Client: The target is a response regulator from Aliiroseovarius, possibly a single domain of it: MVTVVYVDDETVICDEVRDALSYLPCNAHVFDDSHDCWEFLEKCDGKVDVLIADLMMPKLNGAELIQLCLASFGGSIKYVLISGRMETGESIRRILPNLDRVMSKPIKTAEFAKIVEAAS

The starting antibody Fv, numbered sequentially along each chain, is: VH: EVKLLESGGGLVQPGGSLKLSCAASGFTISKYNMNWVRQAPGKGLEWIGEILGFRGLINYTPSLKDKFIISRDNAKNTLYLQMIKVRSEDTALYYCVRVEGDYRQFDSWGQGTLVTVSA VL: QAVVTQESALTTSPGETVTLTCRSSTGADIRDDNVNWVQEKPDHLFTGLIGGTSKRVPGVPARFSGSLIGDKAALTITGAQTEDEAIYFCALHIAVIWVFGGGTKLTVL

Predicted complex (target, then binder):
Amino acid sequence: MVTVVYVDDETVICDEVRDALSYLPCNAHVFDDSHDCWEFLEKCDGKVDVLIADLMMPKLNGAELIQLCLASFGGSIKYVLISGRMETGESIRRILPNLDRVMSKPIKTAEFAKIVEAAS
Amino acid sequence: EVKLLESGGGLVQPGGSLKLSCAASGFTISKYNMNWVRQAPGKGLEWIGEILGFRGLINYTPSLKDKFIISRDNAKNTLYLQMIKVRSEDTALYYCVRVEGDYRQFDSWGQGTLVTVSA
Amino acid sequence: QAVVTQESALTTSPGETVTLTCRSSTGADIRDDNVNWVQEKPDHLFTGLIGGTSKRVPGVPARFSGSLIGDKAALTITGAQTEDEAIYFCALHIAVIWVFGGGTKLTVL
Repeated sequence: MVTVVYVDDETVICDEVRDALSYLPCNAHVFDDSHDCWEFLEKCDGKVDVLIADLMMPKLNGAELIQLCLASFGGSIKYVLISGRMETGESIRRILPNLDRVMSKPIKTAEFAKIVEAAS
Repeated sequence: EVKLLESGGGLVQPGGSLKLSCAASGFTISKYNMNWVRQAPGKGLEWIGEILGFRGLINYTPSLKDKFIISRDNAKNTLYLQMIKVRSEDTALYYCVRVEGDYRQFDSWGQGTLVTVSA
Repeated sequence: QAVVTQESALTTSPGETVTLTCRSSTGADIRDDNVNWVQEKPDHLFTGLIGGTSKRVPGVPARFSGSLIGDKAALTITGAQTEDEAIYFCALHIAVIWVFGGGTKLTVL
């Protein structure tokens, strides 16, 4: 079963994502703090299938978190970055070429289903 | 009082190497994002790279990645910039800059150390 | 290869309000959390003014404010003073890197 990790500092969005992922065949872990997300990943030695991170987070943003994961766990995790606007995706990919996907909010349940299916 | 003191600049020949230091006082360096920024004569600012407080993640301006090595020594509370195979365009003032937490403010600047690359 | 663009020079007078702008020409978002403003005075004296697009560094005079105007970040000096004559840089945080603009020379006459 696919293990999905989602992180976003907006608690309301985390609640919505938790609900959306509950309808999918995955083990979901949802965090509202990037440091808490990192602690979880560190404890499981990065043994997750997908990390979905919002770019806009205080202290440690989604791109920084993904890069730390790449350095620590390698490329076995599928990395999805959520940006507020799709036009920034190309600029981000030049800086982080190892991203599997860049997406924009709002993320629909159908998009989560595609992500889970692709990681199966 | 927060202070940043750069040192190690000077004259270096093209192809040489040089290691710059930034001694920090008044705060714990490993709790902040520490940055190197340079300014060539008559030019603007160029961000070189950083080492994050969180887990020591290091990032560079992509075009500068192979020219510099950032490191820190937490026991000495000191940030370093190793310069590799310097060229004349590396002549600049090199600044150590602290970036503060939640708002990513460039809130403390050193006075800089001058590196001059000439034959 | 992101490019951050600022006015090259602006002139104002003491007591006037002046607005400096900062934009990306490469599609990177200007957001309410990713812009810095830095002041350079003679001789290479750098002072951080604003981070997080609108958050003043402690000790920075209240006449300096940061905001978003359309697709640009703005530094507004309300009631400019002669000591505000300086070069002002913006920096944009893009994913994991900072990109500085070219700087705006502000003259106060």

Consultant: All structures and binding effects here are a model's predictions, presumably reasonable but not measured.

Client: In what direction, if any, would heavy-chain R55G with light-chain V96L move binding?

Consultant: Downward, by prediction. Arg55 in CDR-H2 lies against the target's Trp38 and Leu68 and forms a salt bridge with Glu42; glycine only grazes Leu68. Leu96 in CDR-L3 keeps valine's contacts and adds target Ile95, which its neighbours lose. The missing bulk at 55 is the likelier cost.

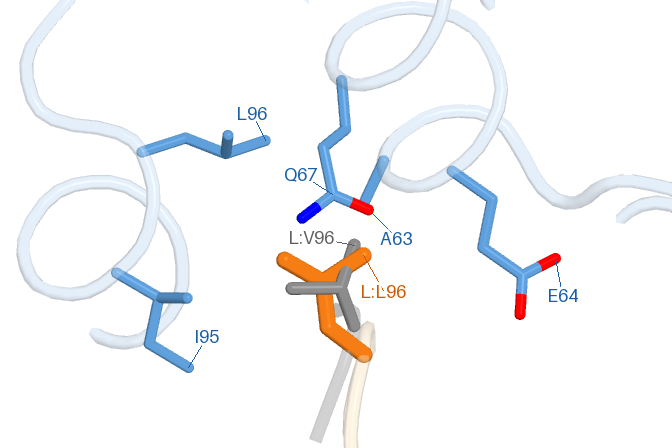
Light-chain V96L near target Ala63, Glu64, Gln67 and Ile95, with the old side chain gray, the new orange and target residues blue. In every panel, a dashed line is a polar contact in that particular model; the description keeps to bonds found in a majority of the models.

Client: I'm planning to introduce heavy-chain R104L with light-chain A95S. What happens?

Consultant: Predicted binding decreases sharply. Arg104 in CDR-H3 pairs with the target's Glu64 and hydrogen-bonds to its Lys59 backbone; leucine can do neither. Ser95 keeps the backbone bond to target Asn61 but loses Ile95. I suspect mainly the lost arginine, though this step cannot separate them.

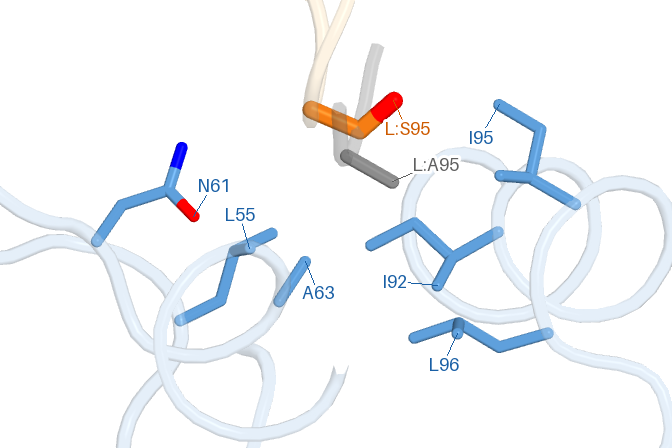
Light-chain A95S near target Asn61, Ile92 and Ile95.

Client: Light-chain D29T/D33E: good idea or bad idea?

Consultant: Neither, really. Modelled binding holds steady. In CDR-L1, position 29 trades the target's Thr88 for Arg85, and Glu33 skims Met56 as aspartate did. The loop seems to exchange contacts without net gain, so the start remains the working design.

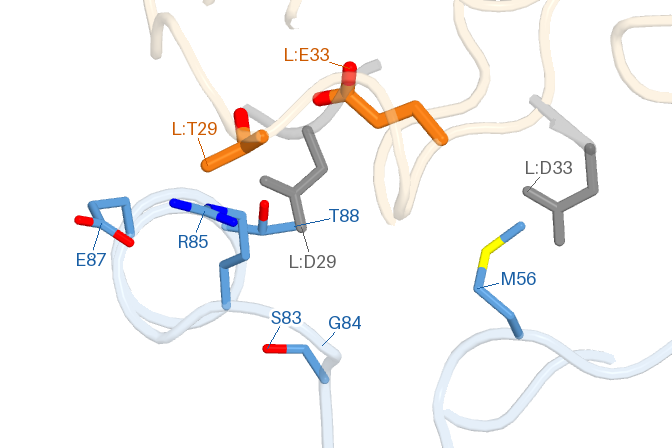
Light-chain D29T/D33E near target Met56, Arg85 and Thr88.

Client: My colleague thinks heavy-chain F54L with light-chain D29L binds more poorly than the working design. Is that true?

Consultant: The predictions side with your colleague. Phe54 in CDR-H2 nestles among the target's His35, Trp38, Leu60 and Leu68, while leucine reaches only Trp38 and Leu68. Leu29 gives up target Thr88 and hardly meets Arg85. A smaller side chain probably underfills the site at 54, though either substitution could contribute.

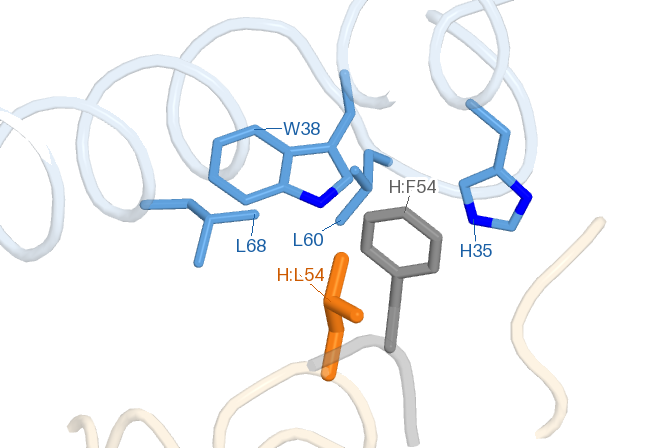
Heavy-chain F54L among target His35, Trp38, Leu60 and Leu68.

Client: Which direction does affinity move with heavy-chain E50F and light-chain D33E?

Consultant: Nowhere; computed affinity stays put. Glu50 in CDR-H2 sits near the target's like-charged Glu64. Phenylalanine removes that repulsion but makes little contact, and Glu33 stays marginal. Light-chain His93 gains a hydrogen bond to Glu64, while contacts with target Met56 and Ile95 are lost, perhaps cancelling any benefit.

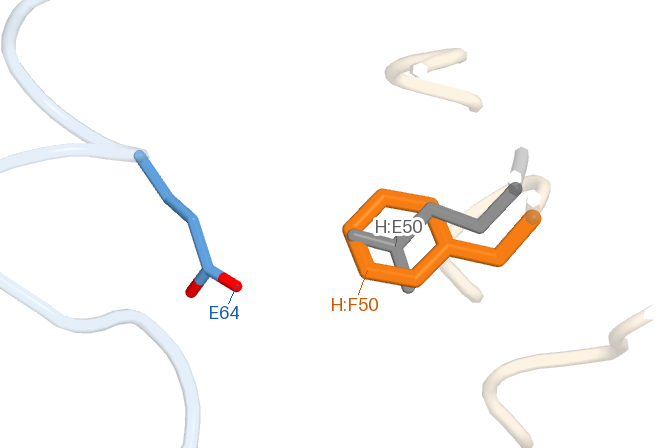
Heavy-chain E50F beside target Glu64.

Client: Is heavy-chain L52R with light-chain A28S a gain-of-affinity pair?

Consultant: No, it reduces predicted affinity. Leu52 in CDR-H2 rests against the target's Glu64. Arginine makes a salt bridge there, and Ser28 meets Arg85 where alanine brushed Thr88. But the pose shifts, and heavy-chain Phe54 loses target His35 and Leu60. The new charge pair may not repay that disturbed packing.

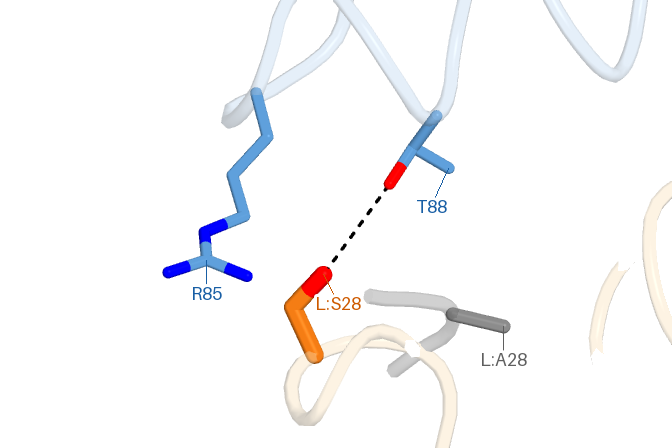
Light-chain A28S near target Arg85 and Thr88, with the old binder overlaid on the new pose.

Client: How, if at all, would heavy-chain R55T with light-chain D29W move binding?

Consultant: Steeply downward, in the model. Thr55 retains the target's Leu68 but loses Trp38 and Glu42, and heavy-chain Phe54 loses Leu68. Trp29 leans on target Arg85 in place of Thr88. A short residue at 55 again looks costly, and the bulky tryptophan may add to the damage.

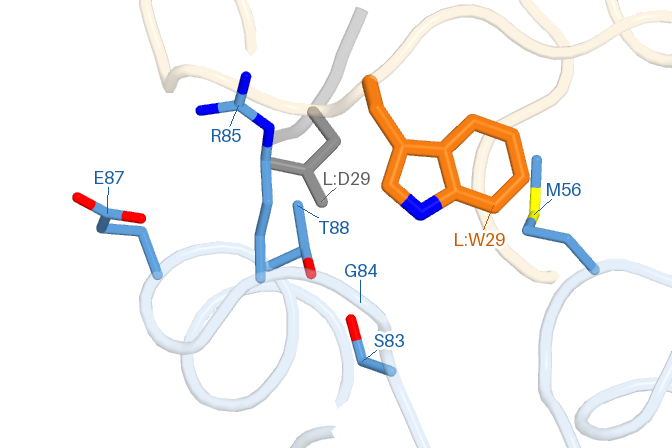
Light-chain D29W near target Arg85 and Thr88.

Client: Suppose I introduce light-chain D33L/N34P. What happens?

Consultant: Predicted binding increases, and this becomes the working design. Asp33 only skimmed the target's Met56; leucine lightly meets Leu55, Met56 and Thr88. Pro34 brushes Met56, where asparagine had no lasting contact. Hydrogen bonds appear between the backbones of heavy-chain Gly101 and target Lys59, and from the light-chain Asp29 backbone to Thr88. With such faint direct contacts, the pair may work by reshaping CDR-L1, proline restricting its backbone.

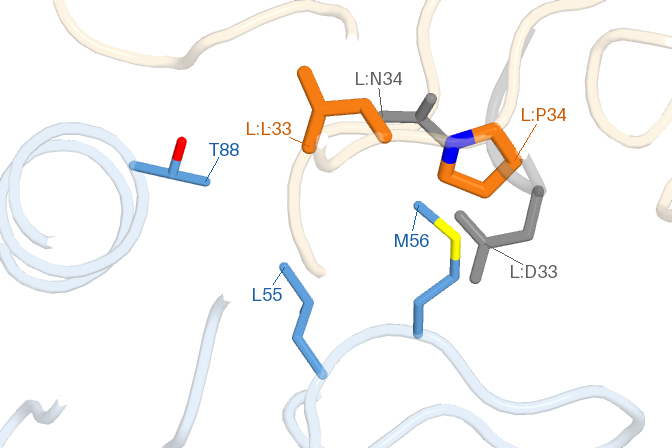
Light-chain D33L/N34P near target Leu55, Met56 and Thr88, with the old binder overlaid on the new pose.

Client: Light-chain G27L/H93D: good idea or bad?

Consultant: Neither; expected binding holds steady. Gly27 grazed the target helix around Thr88, and His93 grazed Asn61 and Glu64. Neither replacement keeps a stable contact. Hydrogen bonds to target Lys59 and Thr88 disappear, possibly offset by closer packing from light-chain Leu33, Pro34 and Val96.

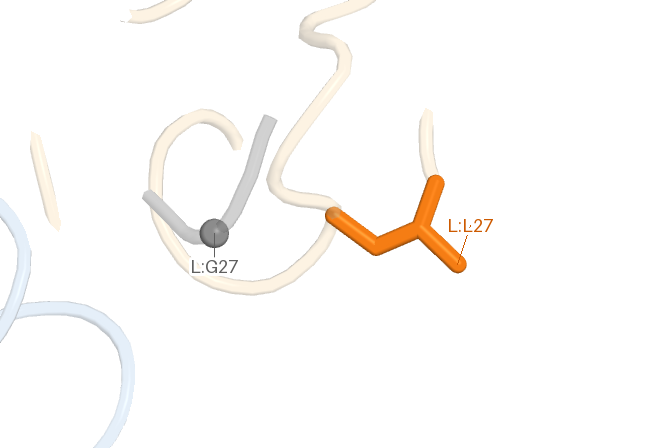
Light-chain G27L, with the old binder overlaid on the new pose and no target residue close enough to draw.

Client: Would my colleague be right that heavy-chain F54Y with light-chain R31Y binds more poorly?

Consultant: Yes, according to the prediction. Tyr54 keeps the target's His35, Trp38 and Leu60 but loses Leu68, so its hydroxyl may suit this site badly. Tyr31 lies against target Arg85 without arginine's repulsion, yet light-chain Asp29 loses its salt bridge there. Either change could be responsible.

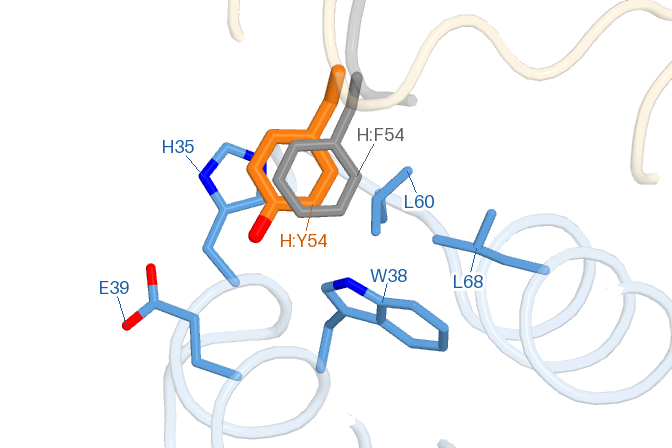
Heavy-chain F54Y among target His35, Trp38, Leu60 and Leu68.

Client: Which way does affinity move with light-chain R31G/I97L?

Consultant: It stays put, as modelled. Gly31 drops both contact and repulsion with the target's Arg85, and Leu97 covers Ile95 as isoleucine did. Light-chain Asp29 and Asp32 lose their salt bridges to Arg85, but new hydrogen bonds to target Gly84 and Ser91 may compensate.

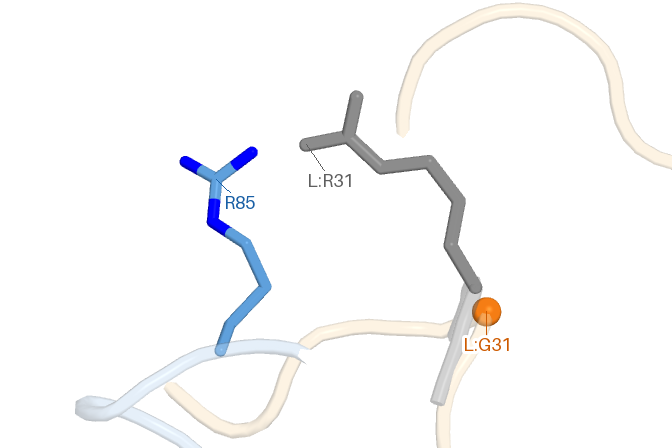
Light-chain R31G near target Arg85.

Client: Does heavy-chain D102S with light-chain L33I gain affinity?

Consultant: No, predicted affinity is unchanged. Ser102 in CDR-H3, like aspartate, only skirts the target's Pro58 and Lys59. Ile33 keeps just a faint touch on Met56. Heavy-chain Gly101 loses its backbone bond to Lys59, apparently at little cost.

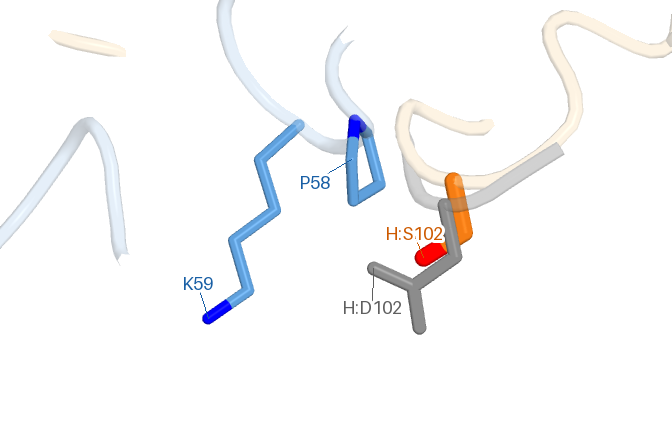
Heavy-chain D102S near target Pro58 and Lys59.

Client: In what direction, if any, would heavy-chain G101I/F106M move binding?

Consultant: Upward, by prediction, so both substitutions join the working design. Ile101 in CDR-H3 keeps glycine's backbone bond to the target's Lys59 and adds packing against that residue, whose long side chain is largely hydrocarbon. Heavy-chain Arg104 loses its own bond to Lys59. Position 106 has no stable target contact either way, although methionine could help indirectly.

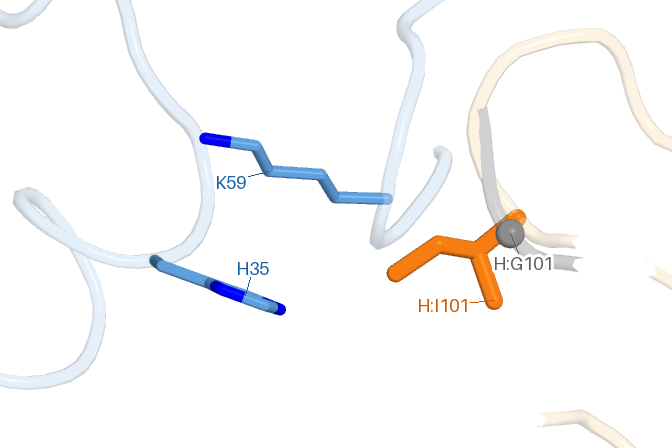
Heavy-chain G101I near target His35 and Lys59.

Client: What happens if I introduce heavy-chain L52N with light-chain L33G?

Consultant: Computed binding decreases. Asn52 only grazes the target's Leu60 and Glu64, losing leucine's snug contact. Gly33 gives up Leu55 and Thr88, and light-chain Asp29 lets go of target Arg85 and Thr88. Both sites plausibly prefer a hydrophobic side chain, but their effects are not separated.

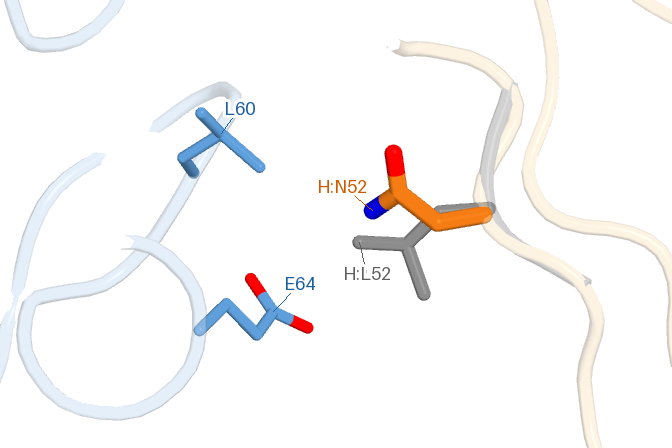
Heavy-chain L52N near target Leu60 and Glu64.

Client: Heavy-chain R55L/I101L: good idea or bad idea?

Consultant: Neither, really. Predicted binding holds steady. Leu55 forfeits the salt bridge to the target's Glu42 but covers Trp38 and Leu68. Leu101 keeps the backbone bond to Lys59 without isoleucine's packing. Alongside the glycine and threonine results, this suggests that nonpolar bulk at 55 matters more than charge.

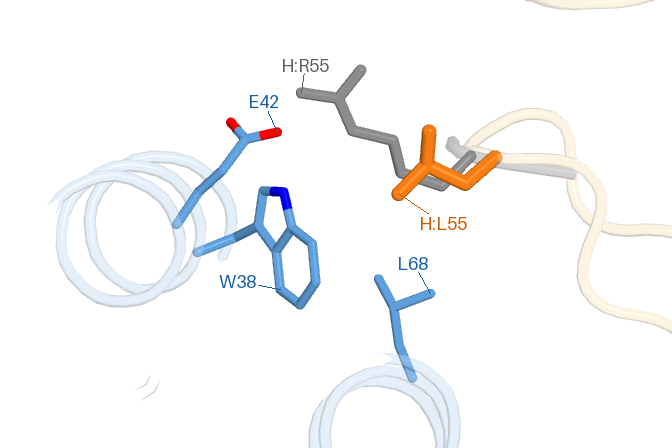
Heavy-chain R55L near target Trp38, Glu42 and Leu68.

Client: My colleague expects heavy-chain I101Y with light-chain R31E to bind more poorly. Your opinion?

Consultant: The model agrees. Tyr101 hydrogen-bonds to the target's His35 and still contacts Lys59, but loses the backbone bond. Glu31, despite its complementary charge, leaves target Arg85, and light-chain Asp32 loses its salt bridge there. Those losses may outweigh the gains.

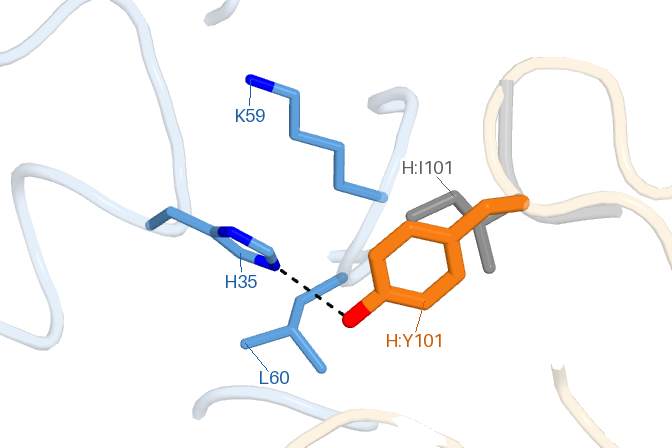
Heavy-chain I101Y near target His35, Lys59 and Leu60.

Client: Which design is best overall?

Consultant: The one with light-chain D33L/N34P and heavy-chain G101I/F106M. It is predicted to bind far better than the start, with a confidently modelled interface: VH: EVKLLESGGGLVQPGGSLKLSCAASGFTISKYNMNWVRQAPGKGLEWIGEILGFRGLINYTPSLKDKFIISRDNAKNTLYLQMIKVRSEDTALYYCVRVEIDYRQMDSWGQGTLVTVSA VL: QAVVTQESALTTSPGETVTLTCRSSTGADIRDLPVNWVQEKPDHLFTGLIGGTSKRVPGVPARFSGSLIGDKAALTITGAQTEDEAIYFCALHIAVIWVFGGGTKLTVL

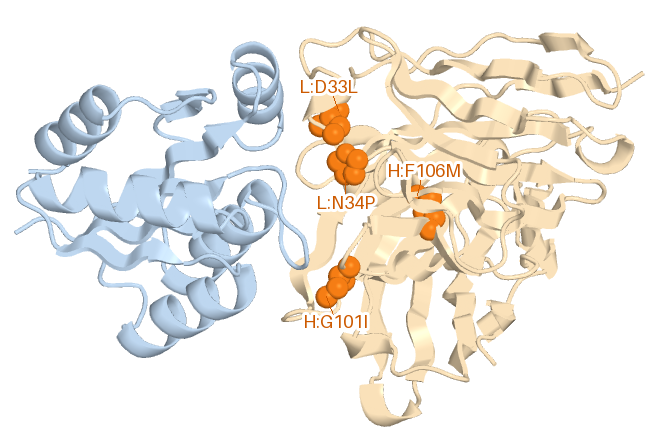
The final complex, target pale blue and binder pale orange, with side chains that differ from the start as orange spheres.

Client: What does this target want from a binder?

Consultant: The predictions favor hydrophobic cover for the target's His35, Trp38, Leu60 and Leu68, supplied by heavy-chain Phe54, Leu57 and arginine or leucine at 55. Around target Glu64, they favor heavy-chain Leu52 for packing and Arg104 for charge, with Asn59 hydrogen-bonding to target Gln67. Target Lys59 suits a backbone partner with an aliphatic side chain, isoleucine or leucine, at heavy-chain 101.

On the light chain, they favor leucine or isoleucine at 33 with Pro34 near target Met56. Asp29 and Asp32 engage target Arg85 and Thr88, though their salt bridges seem replaceable. Nonpolar residues at light-chain 94 to 97 meet target Ala63, Ile92 and Ile95.

Since substitutions came in pairs, the cautions are inferences. The predictions disfavor small residues at heavy-chain 55, polar ones at 52, replacing Phe54 or Arg104, and tyrosine at 101. On the light chain, they disfavor large hydrophobics at 29, tyrosine or glutamate at 31, and glycine at 33. Above all, they discourage trading established packing for a tempting charge pair.